A nanobody against an antibiotic biosynthesis monooxygenase, edit by edit

The starting design is a nanobody modelled against an antibiotic biosynthesis monooxygenase from Nitrososphaerota. Both chains are numbered sequentially, without an antibody numbering scheme.

Target: MFVMIADIQLKEGVEDDFKNWFAESNKVLCNFPGFISRKFLKSSDGTYRILVEHESKETFIKMHQSPEHEKVHPTGHSFMSADPQRKTYEVAAE

Starting nanobody: QVQLVESGGGLVQPGRSLRLSCAASGYTFSYYILAWYRQAPGKQRELVASISSRGTIDYADSVKGRFTISRDNGKNTVYLQMNSLKPEDTAVYYCNVDGDLYWGQGTQVTVSS

Predicted complex (target, then binder):
């Protein structure tokens, strides 16, 4: 199982708009082979992350490179105040 | 299928210049951070330079003033201009896109008399 975590920063005042975009983008991306979950997370101190789970790195990369992802990504990026910091993981234990 | 293809490496004498380029196919660079890393034999891969989607640039101290990173989003390409090359710059240079996600195959740079 493959996991990607992105640390993101949002522009001031756009949290609700970002949540709406995120939900709509999930309707498109959830149909890809190997998709498990994609969640927008807010911590108690107000920091944000995106968590994506896929069956493999290969299935994630196919989704991430797709025309469908290219279509939705610019809008999501427009809400951000900095480029996301992305790290990838293999599940080491459950 | 996304592929990153580095070019411009080679063997040069100290004090000379090289320009590396990295072109992507299969997706658009413009929304992502781009970077060059290098790895010398027996050493860990190290960041050389990065450029954000918003134009913020960072350099390793060892290359400041000699190397310049740039991006051409219209050509989906990132460049590394390497001036005043030293033997210590000898390494395989890797193009990187989007943090951990996409890496090139590398291009050899050798600086030797």
């Amino acid at each position: 199982m493959f996991v990607m975590i992105a640390d993101i920063q949002l522009k001031e005042g756009v949290e609700d708009d970002f949540k709406n975009w995120f939900a709509e983008s999930n309707k498109v991306l959830c149909n890809f082979p190997g998709f498990i979950s994609r969640k927008f997370l807010k911590s108690s101190d107000g920091t944000y992350r995106i968590l994506v789970e896929h069956e493999s790195k290969e299935t994630f990369i196919k989704m991430h490179q797709s025309p469908e992802h290219e279509k939705v990504h610019p809008t999501g990026h427009s809400f951000m105040s900095a480029d996301p910091q992305r790290k990838t993981y293999e599940v080491a234990a459950e | 299928q996304v592929q990153l293809v580095e070019s411009g490496g080679g063997l040069v004498q100290p004090g000379r210049s090289l320009r590396l380029s990295c072109a992507a196919s299969g997706y658009t660079f413009s929304y992502y951070i781009l970077a060059w890393y290098r790895q010398a034999p027996g050493k860990q891969r190290e960041l050389v330079a990065s450029i954000s989607s918003r134009g913020t640039i960072d350099y390793a101290d060892s290359v400041k003033g000699r190397f310049t990173i740039s991006r051409d989003n219209g050509k989906n390409t990132v460049y590394l201009q390497m001036n005043s090359l030293k033997p210590e710059d000898t390494a395989v240079y890797y193009c990187n896109v989007d943090g951990d996600l996409y890496w090139g195959q590398g291009t050899q740079v050798t600086v030797s008399s």

The binder spans a helical stretch of the target and the neighbouring loop and strand. In CDR1, Thr28, Tyr31 and Tyr32 face the helical residues from target His64 to His77. In CDR2, Ser53 and Arg54 meet target His77 and Asp83. CDR3 bridges the two sides, with Asp98 and Asp100 at the target strand from Arg86 to Thr88, and Leu101 and Tyr102 against the helix carrying Phe60 and His64.

All structures and outcomes here come from comparing computed models, and nothing is measured. Each variant is made from the best design so far, the parent.

The first variant is Y32R, replacing a ring that rests against target His64 and His73. With this edit, the binder is expected to bind about as tightly. The arginine forms a salt bridge with target Glu70 but sits near the positive Arg86, so the gain may be offset by repulsion and lost ring contacts. The parent stays.

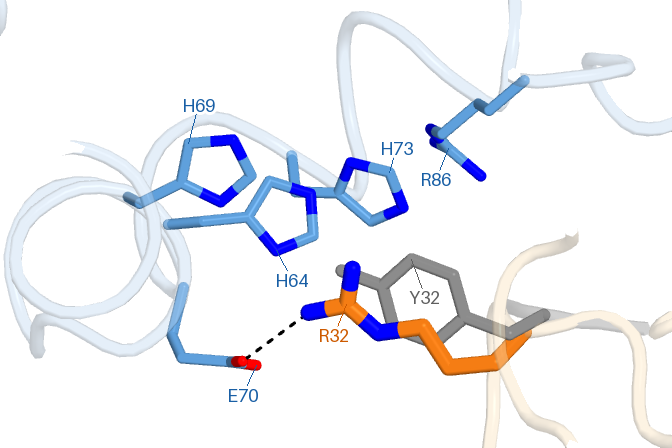
Y32R near target His64, Glu70, His73 and Arg86, with the old side chain gray, the new one orange and target residues blue. Throughout, dashed lines are the polar contacts of just the one model drawn; the text counts only contacts that most of the models share.

Next is Y27R + D98N + Y102H. Tyr27 grazes target Glu70, Asp98 forms a salt bridge with Arg86, and Tyr102 contacts Ile61 and Gln65 and hydrogen-bonds to His64. This combination is predicted to bind far more loosely. It has no reliable placement on the target, so there are no new contacts to explain the loss, and it is dropped.

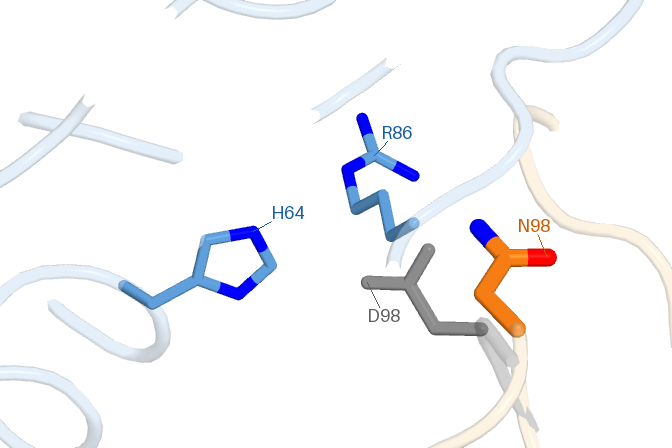
D98N near target His64 and Arg86, with the variant laid onto the earlier pose.

In S52Y + S53I + D100S, Ser52 only brushes target Asp83, Ser53 hydrogen-bonds to His77 and Asp83, and Asp100 lies along Lys87 and Thr88. Incorporating these edits should sharply reduce predicted affinity. The binding position becomes uncertain. Two bulky side chains may crowd a spot that suits serine, though the CDR3 edit could also contribute.

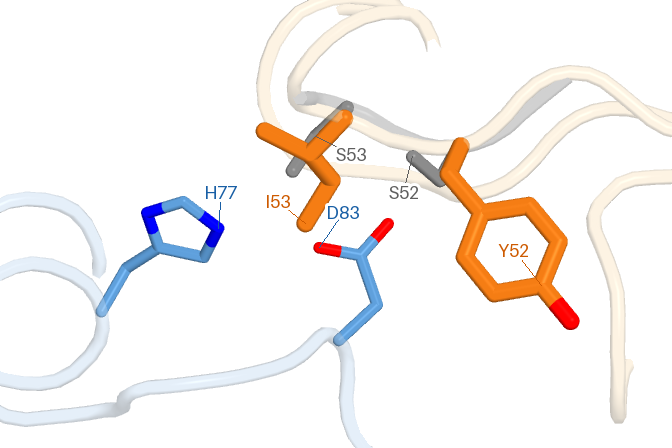
S52Y + S53I near target His77 and Asp83, with the variant laid onto the earlier pose.

T28H + Y32I + S53R removes the threonine hydrogen-bonded to target Glu70, the ring against His64 and His73, and the serine between His77 and Asp83. Relative to the parent, it greatly lowers computed affinity. Again the model cannot place the binder with confidence. Three contact points change together, so none can be singled out, and the starting design remains the parent.

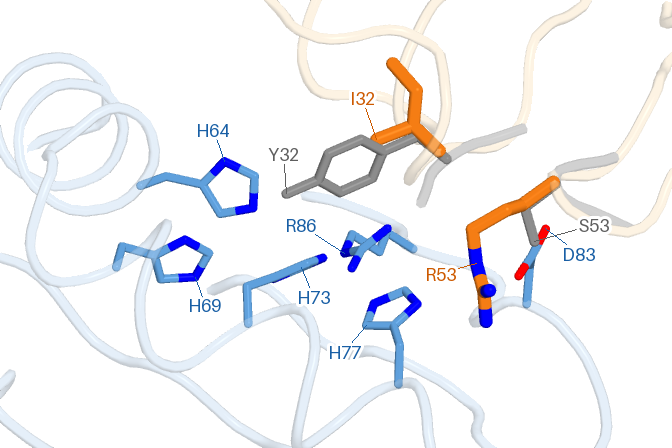
Y32I + S53R near target His64, His73, His77 and Asp83.

R54Y + D98A replaces two charged residues. Arg54 forms a salt bridge with target Asp83 and hydrogen-bonds to His77 and the Met80 backbone, while Asp98 pairs with Arg86. With these edits, the binder is expected to bind more tightly, and this becomes the parent.

Tyr54 lies across target His77, Ser81, Ala82 and Asp83 and keeps a hydrogen bond to the Met80 backbone. Ala98 still touches Arg86, which binder Tyr32 now reaches too. Charged groups are costly to strip of water, so close packing may be worth more here than the two salt bridges, although the edits' shares are unknown.

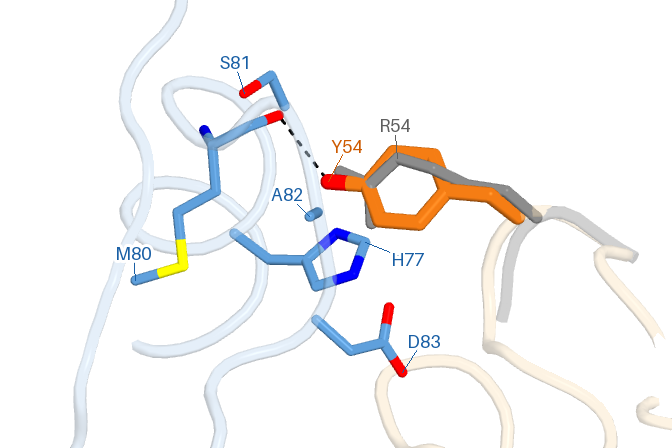
R54Y beside target His77 and the loop from Met80 to Asp83.

In S30R + I33Q + G99Q, only Ile33 starts with a steady contact, touching target Asp83 and hydrogen-bonding to it through the backbone. The variant is predicted to bind more tightly, and all three edits are carried forward. Arg30 makes no lasting contact, and Gln33 does what isoleucine did. Gln99 lies along target Gln85 and Arg86 and hydrogen-bonds to Arg86 and the Pro84 backbone. Its amide, both donor and acceptor, is the likeliest source of the gain, though it is not tested alone.

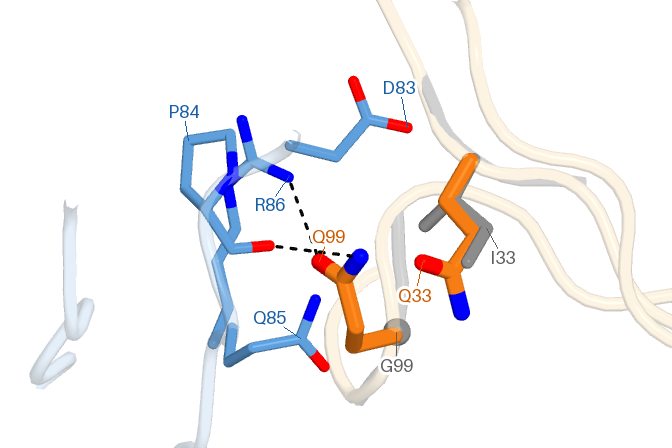
I33Q + G99Q beside target Asp83, Pro84, Gln85 and Arg86.

T28P + A98T changes the threonine hydrogen-bonded to target Glu70 and the alanine against Arg86. Incorporating the pair is predicted to reduce affinity greatly. Pro28 touches Glu70 but cannot donate a hydrogen bond. Thr98 still meets Arg86, while binder Gln99 loses its packing there and both earlier hydrogen bonds, gaining one to the Arg86 backbone. A branched neighbour may displace it. The parent stays.

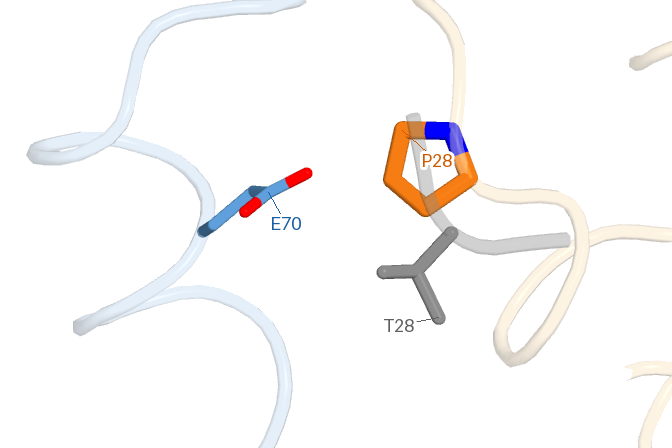
T28P beside target Glu70.

G26I adds a side chain where glycine only skims target Glu70. Against the parent, it raises predicted affinity and is kept. Ile26 rests against target Gln65, and binder Tyr27 gains a backbone hydrogen bond to Gln65 and contacts with Ser66 and Pro67. The binder gives up hydrogen bonds from Val2 to Gln65 and from Thr28 to Glu70, plus the contact of Tyr31 with His73. This single edit earns the credit, apparently by reseating CDR1 against the target.

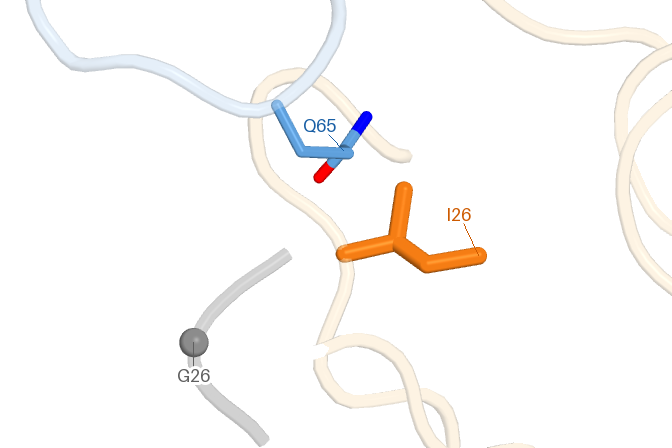
G26I beside target Gln65, with the old binder laid onto the new pose.

Next comes T28R + D100T + L101W. Thr28 now touches target Glu70 and hydrogen-bonds to His73, Asp100 hydrogen-bonds to Thr88, and Leu101 sits against Phe60 and Arg86. With these edits, the binder is expected to bind far less tightly. No dependable pose emerges. Tryptophan may be too large for the leucine's space, but the other edits also disturb hydrogen-bonding positions.

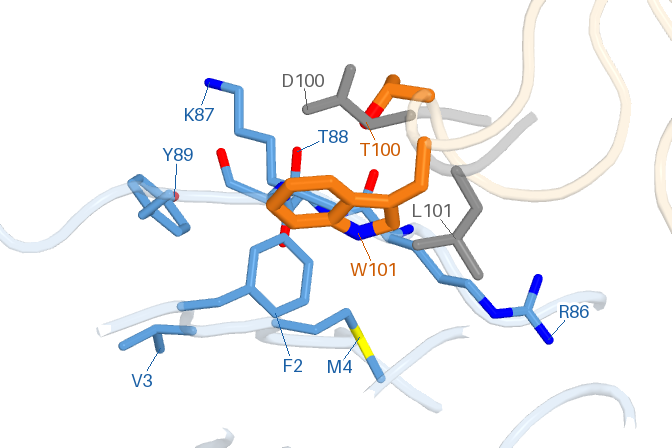
D100T + L101W near target Met4, Arg86, Lys87 and Thr88, with the variant laid onto the earlier pose.

In I26Y + Y27F + Y102I, all three original residues touch target Gln65. Tyr27 also reaches Ser66, Pro67 and Glu70, while Tyr102 contacts Ile61 and hydrogen-bonds to His64 and Gln65. This variant is predicted to bind much more loosely. Tyr26 makes a backbone hydrogen bond to Gln65, but Phe27 touches only Gln65, Ile102 only Ile61, and binder Thr28 leaves Glu70 and His73. New contacts from Tyr31 and Tyr54 apparently cannot make up for this thinner hold on the helices.

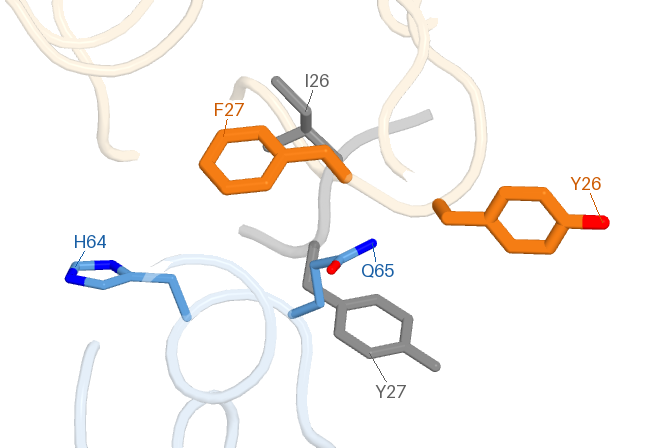
I26Y + Y27F near target His64 and Gln65, with the old binder laid onto the new pose.

Y27F + Y31P + L101Y alters Tyr27 again, along with the ring on target Pro74 and His77 and the leucine against Phe60 and Arg86. Incorporating them should cut modelled affinity steeply. The pose is too uncertain to read. Proline removes a ring and constrains the CDR1 backbone, which is one possible cause. The G26I design remains the parent.

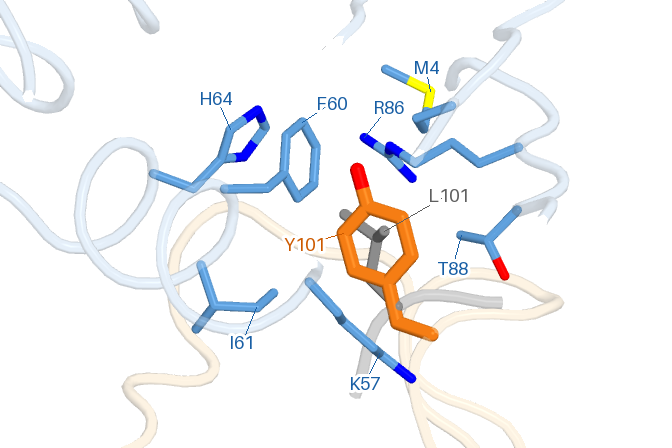
L101Y among target Met4, Phe60, His64 and Arg86.

Q99D + D100A changes the residues that hydrogen-bond to target Pro84, Arg86 and Thr88. Compared with the parent, it lowers predicted affinity. Asp99 stays against Gln85 and Arg86 and bonds to the Arg86 backbone, but forms no salt bridge and loses the Pro84 bond. Ala100 touches only Lys87, and binder Ala98 leaves Arg86. Fewer hydrogen bonds to this edge of the target probably explain the loss, and the variant is set aside.

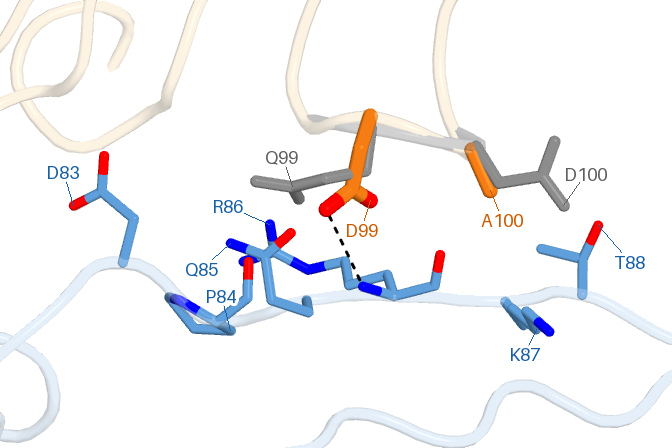
Q99D + D100A along target Asp83 to Thr88.

I26R + Y31R puts arginines in place of the isoleucine at target Gln65 and the tyrosine on Pro74 and His77. With both, the binder is expected to bind far less tightly. Arg31 gains a salt bridge with Glu70 and lies along His73, Pro74 and His77. Arg26, however, finds no steady partner, and binder Tyr27 loses the contacts that came with G26I. That loss seems to outweigh the new charge pair.

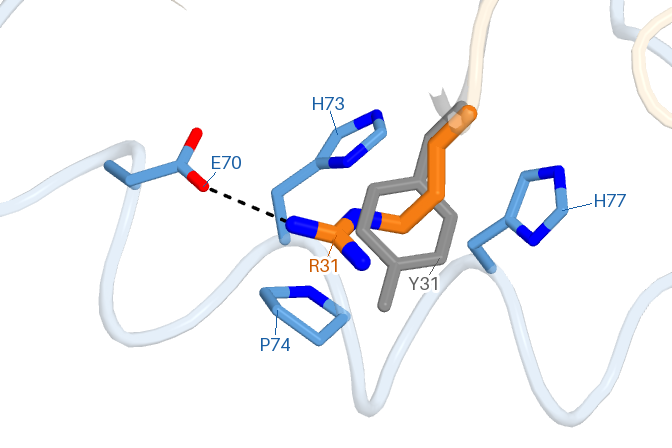
Y31R beside target Glu70, His73, Pro74 and His77.

In I26L + Y32L + S53R, Ile26 touches target Gln65, Tyr32 meets His64, His73 and Arg86, and Ser53 bonds to His77 and Asp83. The variant is predicted to bind far more loosely. Leu26 keeps the Gln65 contact, but Leu32 hardly reaches the target. Arg53 bonds to the His77 backbone and keeps only its own backbone bond to Asp83, without a salt bridge. Binder Thr28 loses its His73 bond and Tyr31 leaves His77, suggesting a poorer fit along this helix.

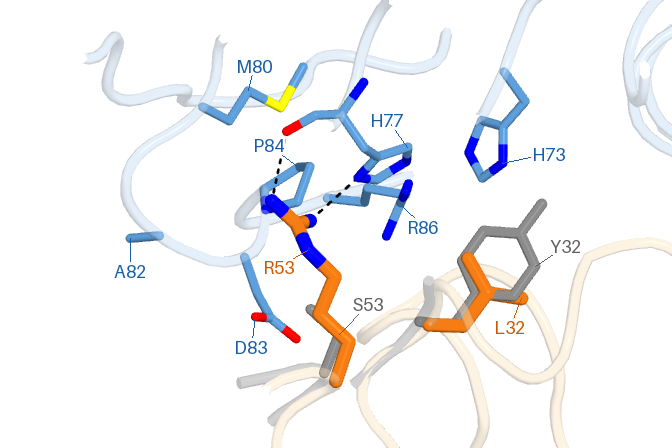
Y32L + S53R near target His73, His77, Asp83 and Arg86.

I26K + Y31W + L101Y revisits the contacts with target Gln65, with Pro74 and His77, and with Phe60 and Arg86. Incorporating these edits is expected to reduce affinity greatly. Both new rings reach further, Trp31 adding His73 and Tyr101 adding Met4, His64 and Thr88. Yet Lys26 has no stable contact, binder Tyr27 loses Pro67 and its Gln65 bond, and Thr28 leaves Glu70. As with arginine at 26, the start of CDR1 seems to come loose.

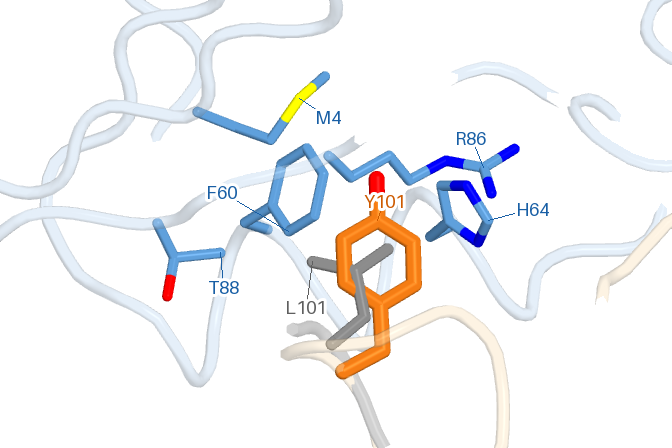
L101Y beside target Met4, Phe60, His64, Arg86 and Thr88.

Y27W + S53A + L101R changes the tyrosine spanning target Gln65 to Glu70, the serine bonded to His77 and Asp83, and the leucine against Phe60 and Arg86. With the parent as the baseline, it lowers computed affinity sharply. The model settles on no trustworthy pose. Losing the serine hydroxyl or bringing a positive charge toward Arg86 could each be responsible.

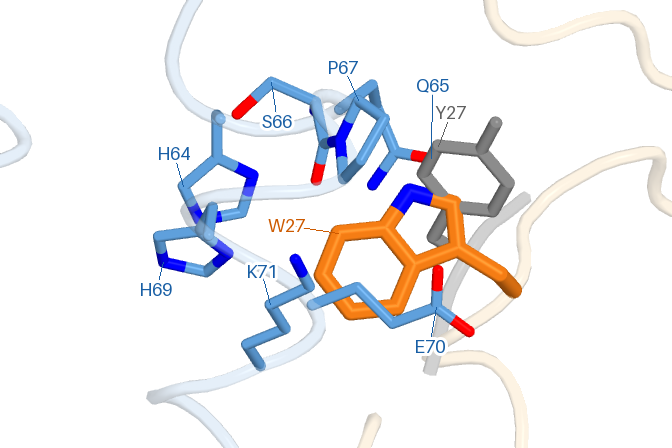
Y27W near target Gln65, Ser66, Pro67 and Glu70, with the variant laid onto the earlier pose.

Y32R + Q33R + Y54I replaces the ring against target His64, His73 and Arg86, the glutamine at Asp83, and the ring across His77 and the adjoining loop. With these edits, the binder is expected to bind much less tightly. Arg32 hydrogen-bonds to His64 but sits near Arg86 without a Glu70 salt bridge. Arg33 loses the backbone bond to Asp83, and Ile54 makes no steady contact. Y32R alone was roughly neutral on the starting design, which points toward the other two edits, though the parent has since changed.

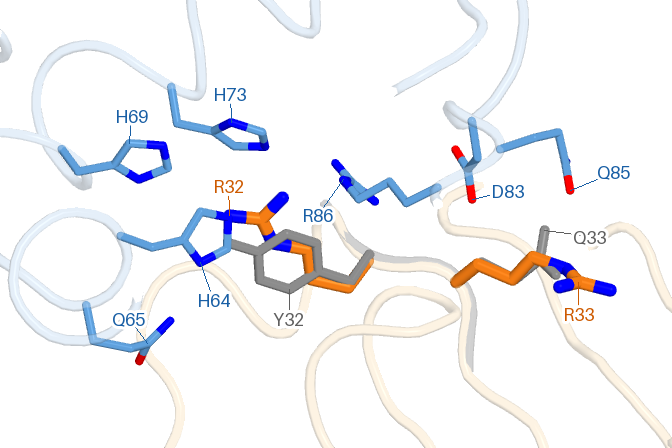
Y32R + Q33R near target His64, His73, Asp83 and Arg86.

The best design overall is the G26I variant, carrying G26I + S30R + I33Q + R54Y + D98A + G99Q. It has a confidently modelled interface and is predicted to bind far more tightly than the start.

Final nanobody: QVQLVESGGGLVQPGRSLRLSCAASIYTFRYYQLAWYRQAPGKQRELVASISSYGTIDYADSVKGRFTISRDNGKNTVYLQMNSLKPEDTAVYYCNVAQDLYWGQGTQVTVSS

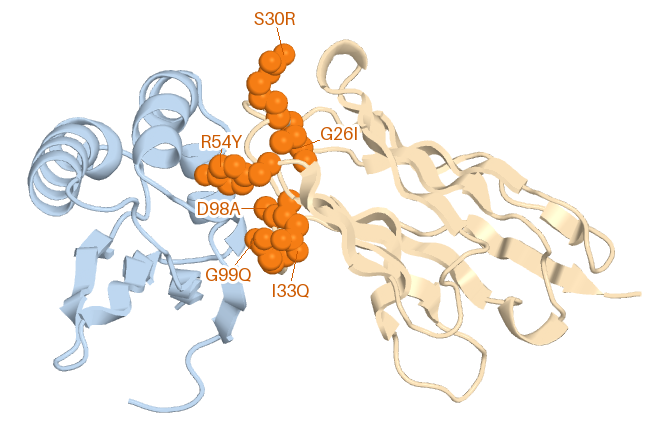
The final complex, with the target pale blue, the binder pale orange and side chains that differ from the start as orange spheres.

For this target, the predictions favor close packing supported by hydrogen bonds. On the helical side, they favor hydrophobic isoleucine at binder position 26 against target Gln65, with Tyr27 reaching Pro67 and Thr28 bonded to His73. Tyrosines at 31 and 32 cover target Pro74, His77, His64 and His73, although 32 can accept arginine in the starting design. At the target loop, they favor small, polar Ser53 beside Asp83 and a broad ring at 54. In CDR3, they favor small Ala98, the Gln99 amide at target Pro84 and Arg86, Asp100 bonded to Thr88, Leu101 against Phe60, and Tyr102 bonded to His64 and Gln65.

The predictions discourage long positive side chains at 26, bulk at 53, proline at 28 or 31, and replacing Tyr27, Leu101 or Tyr102. Salt bridges alone are a poor guide, since a variant that removes two improves and those that add one do not. Only Y32R and G26I are tested singly, so the remaining preferences are inferred from combinations.